Side-chain changes in a minibinder for a yeast yippee-like protein

The target is Protein yippee-like from Saccharomycetales, the budding yeasts. Its binding site is built mainly from strands and loops, and mixes aromatic and aliphatic side chains with charged ones.

Target sequence: MGVQFNKYLSGSQIYCCKNCRTHLAFDHDVESRDFTGVLGKAYLITYLVNVTFGPLETRPMMTGEFQVRDVACRFCSKNVGWIYVESFKSSEKYKVGKYILETRAIDTIRG

Starting binder, a helical design of 68 residues: GLAQELLNDPEEMLRKLDEWQSDMASEAMEAMANGEPDAEEKMRKYEEYKPLFALLRRMLLRKLREQQ

Predicted complex (target, then binder):
């Protein structure tokens, strides 16, 4: 139905790069707010826009090893998080293709 | 064509996929931020294609990993 879609238009929030204000994400694309990144609190989010990808890296984390690529703001090159490319643990594969967004790298723009 | 590009250059295809989704998202974000009358339509398009983009991105990321 259109109820959830209408909610996105009313009171929706946009996250932007704290350094240059480039739009990076919709708040409604956040899947979990209970993550920790390099800079502190982070969001698991289904899509980031206006980012570039760094090299593929194998990175040990609390929940196991992952292959990831750092992501940075396309306009100013500040790091804003990473994308999960692969997980070697079946319980963690739900993260593949999703992003970590560092909350200290962003500001909120209200629509 | 497209299937062959997927097999030959998944990094370029990933870039093209991200560009398509980025354009939809950016148009919806700007329309919403500016209160434009077509914001609902642009958001609907973004949401409609989001599952397909997610599937293709997972396939391309896996393919790119296989080349390393």
């Amino acid at each position: 139905m259109g109820v959830q879609f209408n909610k996105y238009l009313s009171g929706s929030q946009i996250y932007c790069c704290k350094n240059c204000r480039t739009h990076l994400a919709f708040d409604h694309d956040v899947e979990s707010r209970d993550f920790t990144g390099v800079l502190g609190k982070a969001y698991l989010i289904t899509y980031l826009v206006n980012v570039t990808f760094g090299p593929l890296e194998t990175r040990p984390m609390m929940t196991g090893e992952f292959q990831v690529r750092d992501v940075a703001c396309r306009f100013c090159s500040k790091n804003v998080g990473w994308i999960y490319v692969e997980s070697f643990k079946s319980s963690e594969k739900y993260k593949v293709g999703k992003y970590i967004l560092e909350t200290r790298a962003i500001d909120t723009i209200r629509g | 064509g497209l299937a062959q590009e997927l097999l030959n250059d998944p990094e370029e295809m990933l870039r093209k996929l991200d560009e398509w989704q980025s354009d939809m998202a950016s148009e919806a974000m700007e329309a919403m931020a500016n209160g434009e009358p077509d914001a609902e339509e642009k958001m609907r398009k973004y949401e409609e294609y989001k599952p397909l983009f997610a599937l293709l991105r997972r396939m391309l990321l896996r393919k790119l990993r296989e080349q390393q």

The binder meets the site with its second and third helices. None of these designs has been made or assayed; all structures and outcomes are computed. Each step makes two changes to the current lead, the best design up to that point, and is judged against it. Changes always refer to binder residues.

Step 1. K50M+R58K alters helix 3, where K50 forms a salt bridge with target D29 and R58 grazes target V96. The variant scores far below the starting design and is dropped. It has no reliable placement on the target. Loss of the salt bridge is a likely cause, since methionine is uncharged and R58K is conservative, but the two changes are not tested separately.

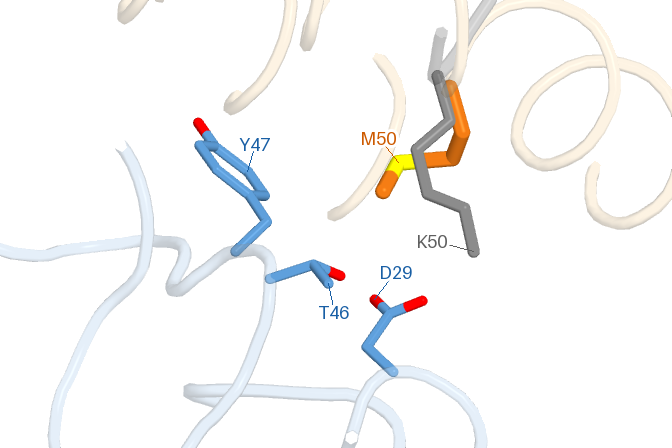
K50M beside target D29, T46 and Y47, with the old side chain in gray, the new one in orange and target residues in blue. In every panel, a dashed line is a polar contact in that particular model; the text counts only contacts that most of the models share.

Step 2. In E40Q+E47K, the first glutamate rests against target L9. The second touches target F5 and Y8 and hydrogen-bonds to target H28, close to the like charge of target D29. Computed binding goes down, and the lead is unchanged. Although lysine might be expected to pair with D29, no dependable bound structure emerges to show what either new residue does.

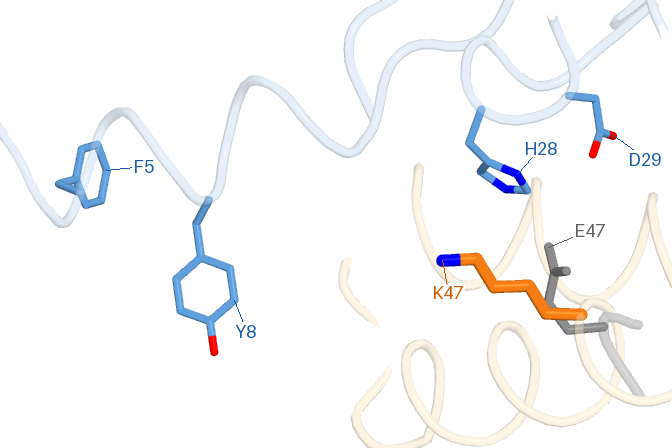
E47K among target F5, Y8, H28 and D29.

Step 3. E40D+R58L shortens the acid that lies on target L9 and replaces the arginine that brushes target V96. The variant scores about level with the current lead and is not kept. D40 scarcely reaches L9, while L58 settles against V96. A small loss may offset a small gain, or neither contact may matter much.

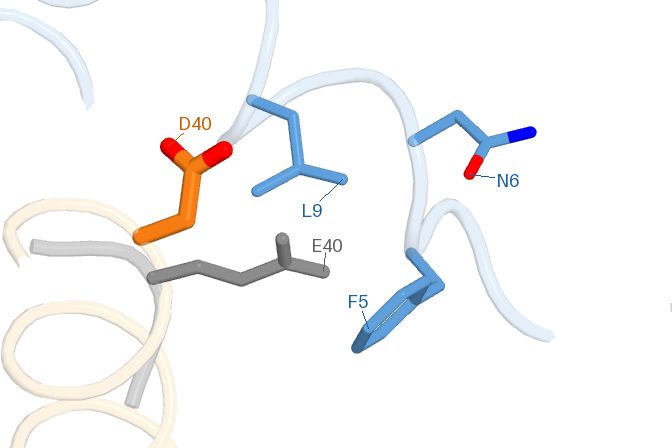
E40D near target F5, N6 and L9.

Step 4. W20H+E40A exchanges a helix 2 tryptophan that has no lasting target contact and trims the glutamate next to target L9. The calculation shows no real preference, so the lead stays. H20 also lacks a steady partner, and A40 still touches L9, suggesting that position 40 does not need its charge.

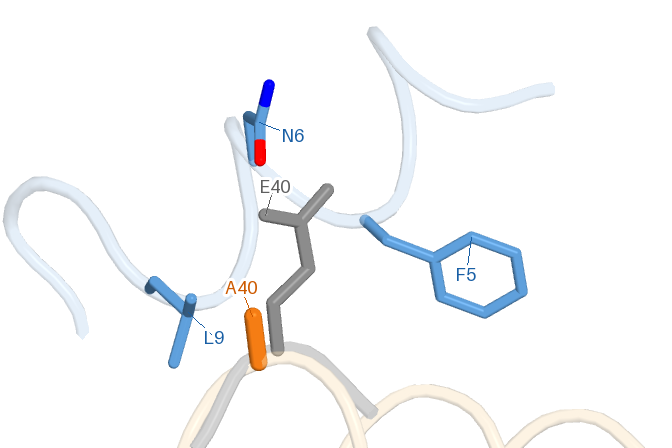
E40A with target F5, N6 and L9.

Step 5. R44K+E47V replaces two residues that lie against target F5; E47 also engages target Y8 and H28. Computed binding is essentially unchanged, and neither change is retained. K44 loses steady contact and V47 only skims H28, but binder Y46 now touches H28 and binder K50 hydrogen-bonds to it. These neighbors may compensate for the missing glutamate.

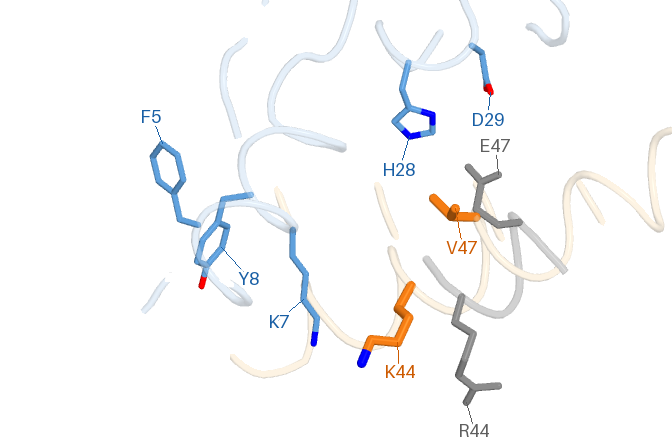
R44K+E47V facing target F5, K7, Y8, H28 and D29.

Step 6. E40Y+R65Y puts tyrosines near opposite ends of helix 3, where E40 meets target L9 and R65 meets target E86. In silico the variant performs much like the current lead, which stands. Y40 covers target F5 and L9, and Y65 lies against target Q67 and F88, while binder M32 loses target I14. The new aromatic contacts apparently bring no net benefit.

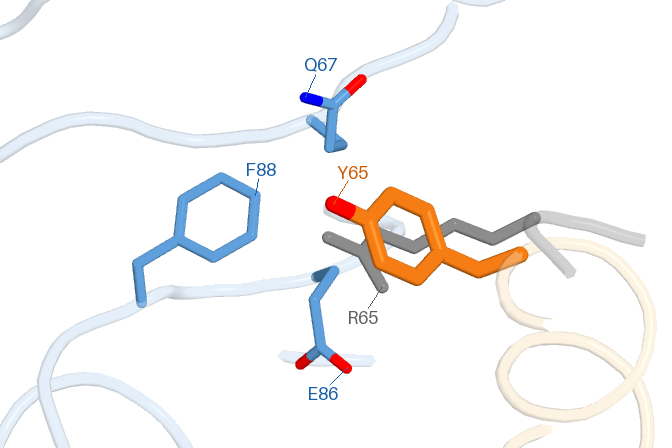
R65Y beside target Q67, E86 and F88.

Step 7. S22D+R58F changes a helix 2 serine, linked to target Y47 by a backbone hydrogen bond, and the arginine at the edge of target V96. The scores are about even, and the pair is set aside. D22 hydrogen-bonds to Y47 and the backbone of target N50 and forms a salt bridge with target R74; F58 rests on V96. Binder D18 and Y46 each lose a hydrogen bond, however, which may cancel the gains.

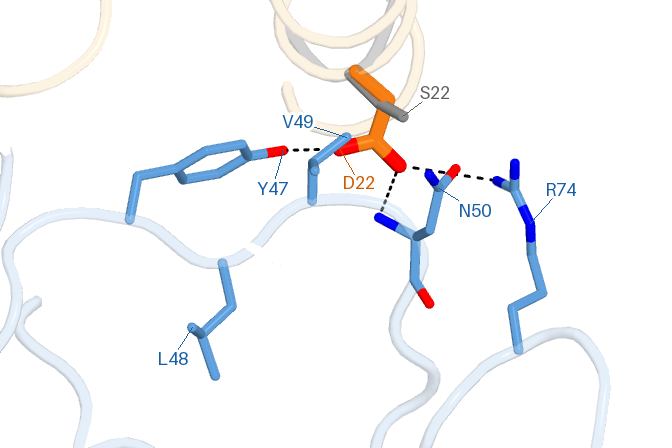
S22D with target Y47, V49, N50 and R74.

Step 8. S22E+A28W enlarges two helix 2 residues: the serine bonded to target Y47 and an alanine just within reach of target F26. The calculation strongly disfavors the pair, and it is discarded. No trustworthy binding mode is found. Tryptophan may crowd F26, or glutamate may be too long for a place that accepts aspartate.

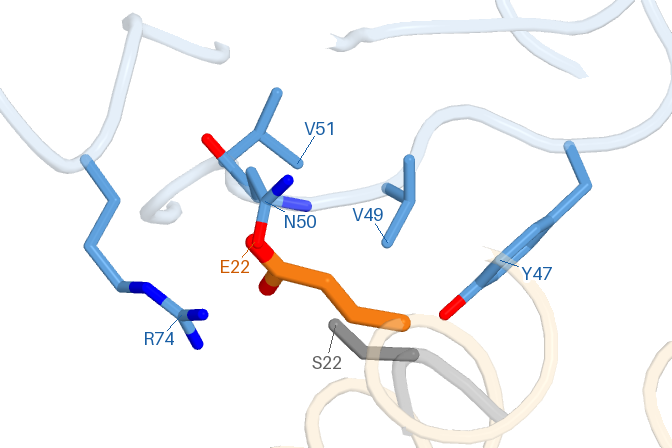
S22E, with the variant laid onto the earlier design's pose, near target Y47, V49, N50 and R74.

Step 9. S22N+R57F replaces two partners of target Y47, the hydrogen-bonded S22 on helix 2 and R57, which leans on it from helix 3. Computed binding goes up sharply, and this variant becomes the current lead. N22 lies against target N50 and hydrogen-bonds to its backbone, while F57 meets target F53. Binder S26 gains a hydrogen bond to N50, Q21 moves to target V49, and D18 releases Y47, which binder K50 now touches. Both the neutral hydrogen bonds and the aromatic pairing plausibly help, though their contributions cannot be separated.

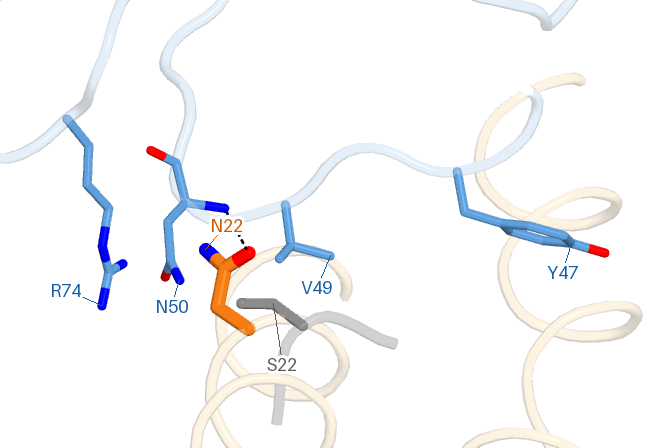
S22N beside target Y47, V49, N50 and R74.

Step 10. A25S+R44E adds a hydroxyl to the binder alanine on target V49 and reverses the charge of the residue on target F5. The variant underperforms badly in silico and is rejected. S25 still touches V49, but E44 has no steady partner. Because losing the same F5 contact is tolerated in step 5, likelier causes are a polar group pressed against valine or the new negative charge.

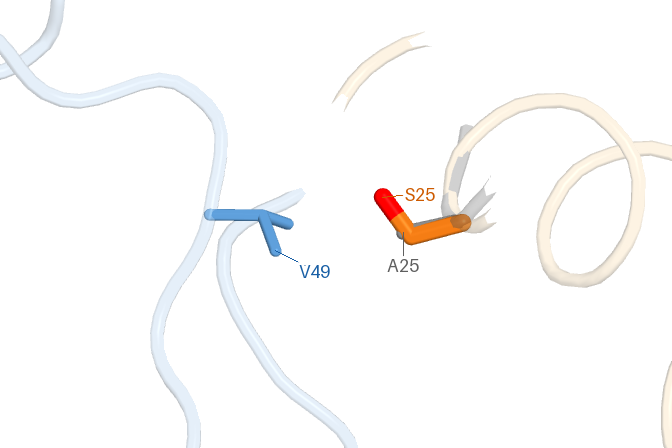
Binder A25S next to target V49.

Step 11. M29G+M43Y replaces two methionines. On helix 2, M29 spans target I14, H23, A25, F26 and V49; from helix 3, M43 also meets F26. The pair is predicted to destabilize the complex severely, so the lead holds. The binder's position becomes uncertain. Glycine probably leaves the patch uncovered and weakens the helix, although tyrosine could also fit poorly.

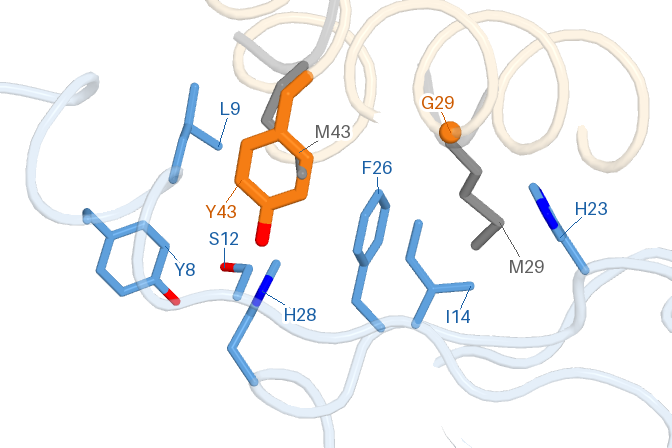
M29G+M43Y, with the variant laid onto the earlier design's pose, near target Y8, I14, H23, F26 and H28.

Step 12. N22T+A25D alters the asparagine bonded to the backbone of target N50 and the alanine against target V49. This design scores far below the current lead and is dropped. Without a reliable complex, the explanation rests on general chemistry: aspartate is costly to bury against valine, and the shorter, branched threonine may miss the hydrogen bond that asparagine makes.

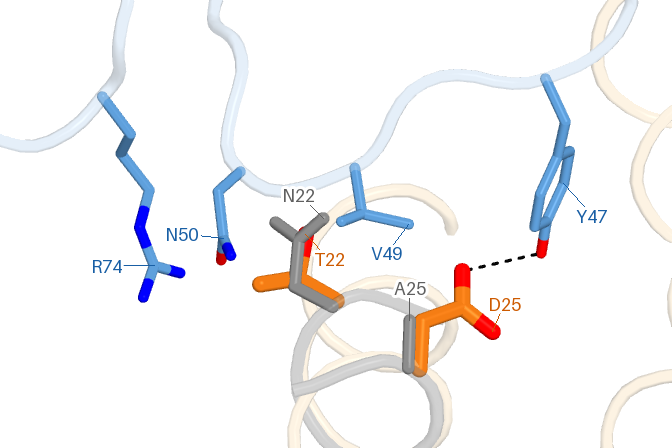
N22T+A25D with target Y47, V49, N50 and R74.

Step 13. A39V+R58L changes two helix 3 residues: A39, with no consistent target contact, and R58, lightly touching target V96 and G97. Computed binding hardly moves, and neither change is carried forward. V39 grazes target L9, and L58 sits more fully on V96 and G97. As in steps 3 and 7, a hydrophobic residue at 58 adds contact without evident reward.

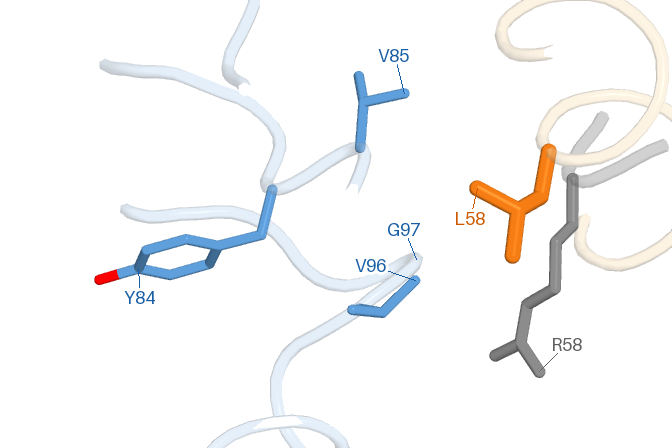
R58L near target Y84, V85, V96 and G97.

Step 14. N22R+M29E places charges at N22, the partner of target N50, and M29, which covers the patch around target I14 and F26. The calculation heavily disfavors the variant, leaving the lead in place. No convincing bound arrangement results. Glutamate probably suits that largely nonpolar patch poorly, and arginine may be too long to reproduce the asparagine's bond.

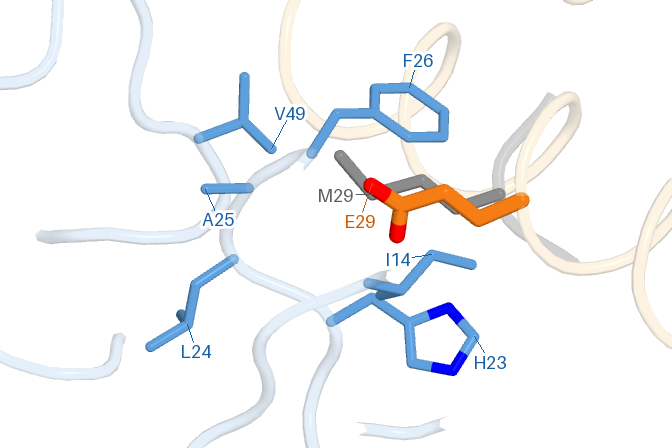
M29E, with the variant laid onto the earlier design's pose, among target I14, H23, L24, A25, F26 and V49.

Step 15. M32A+E40I shrinks a helix 2 methionine and makes a helix 3 glutamate nonpolar; both touch target L9 in the current lead. The variant outperforms that lead in silico and replaces it. I40 lies against target F5 and L9, A32 only brushes target I14, F26 and G111, and binder A28 now rests on F26. The smaller residue may let helix 2 sit closer. Isoleucine may also suit its nonpolar neighbors, though earlier pairs with alanine or tyrosine at 40 bring no gain.

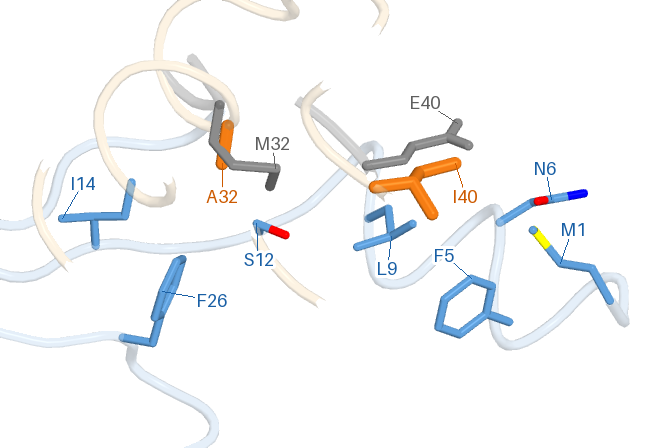
M32A+E40I with target F5, L9, S12, I14 and F26.

Step 16. D18M+M29Y changes two helix 2 residues. D18 skims target V51 and F53, whereas M29 nestles among target I14, H23, L24, A25, F26 and V49. Computed binding goes down steeply, and the variant is discarded. M18 reaches target F53, R69 and I83, and Y29 hydrogen-bonds to the backbone of F26 but loses I14, L24 and A25. The whole binder shifts, taking its Q21 and A25 off target V49. A rigid ring may be unable to follow the surface that flexible methionine fits, although M18 could also drive the shift.

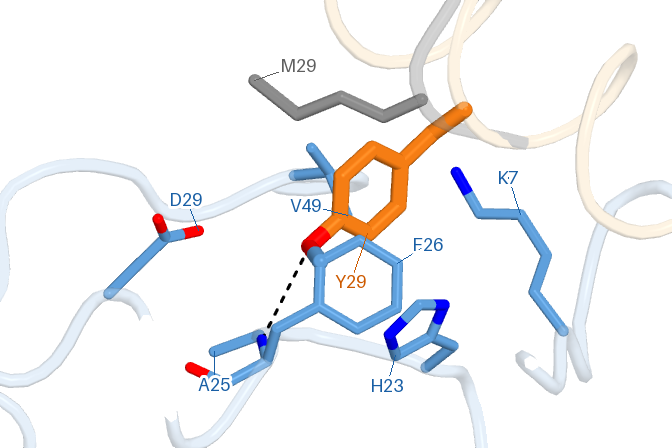
M29Y, with the old binder laid onto the new pose, near target H23, A25, F26 and V49.

Step 17. A54W+R65A enlarges one helix 3 residue and truncates another. A54 barely reaches target Y47; R65 touches target L56, hydrogen-bonds to target Q67 and forms a salt bridge with target E86. The pair is predicted to stabilize the complex and is carried forward. W54 lies against Y47 and hydrogen-bonds to the backbone of target G97, binder K50 gains a backbone hydrogen bond with Y47, and A65 keeps the L56 contact. Tryptophan's broad ring and hydrogen bond donor may outweigh the lost arginine bonds, but neither change is tested alone.

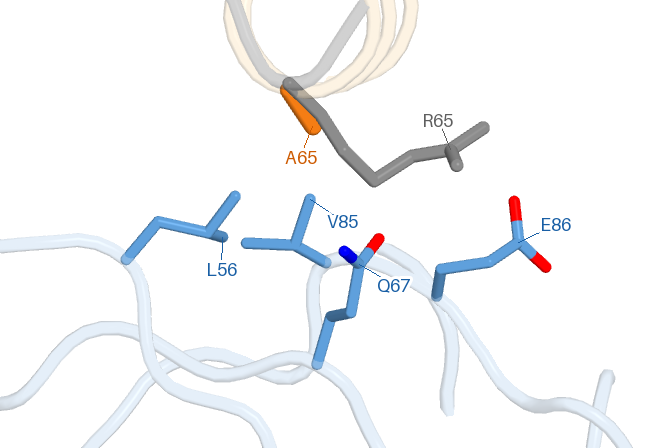
R65A beside target L56, Q67, V85 and E86.

The best design overall is that of step 17, carrying S22N+M32A+E40I+A54W+R57F+R65A. It scores far above the starting design, and its interface is predicted with confidence.

Final sequence: GLAQELLNDPEEMLRKLDEWQNDMASEAMEAAANGEPDAIEKMRKYEEYKPLFWLLFRMLLRKLAEQQ

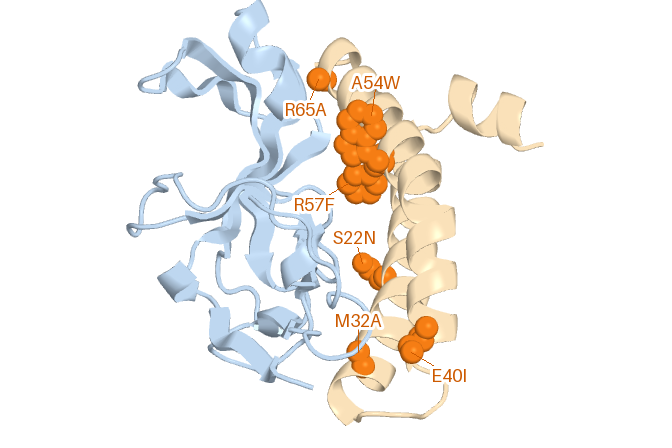
The whole final complex, with the target in pale blue, the binder in pale orange and side chains that differ from the start as orange spheres.

On binder helix 2, the predictions favor a flexible, nonpolar M29 against target I14, H23, L24, A25 and F26, with small alanines at 25, 28 and 32. Neutral polar side chains, N22 and S26, supply hydrogen bonds to target N50. On helix 3, they favor aromatic residues, W54 on target Y47 and F57 on target F53 and I83. These accompany I40 on target L9, M43 on target Y8 and F26, and a positive K50 paired with target D29. Binder positions 40, 58 and 65 tolerate varied side chains.

Because every change comes in a pair, the cautions are inferences. The predictions argue against glycine, glutamate or tyrosine at binder position 29, a polar residue at 25, a bulky ring at 28, a long charged side chain at 22, and removal of the charge at 50.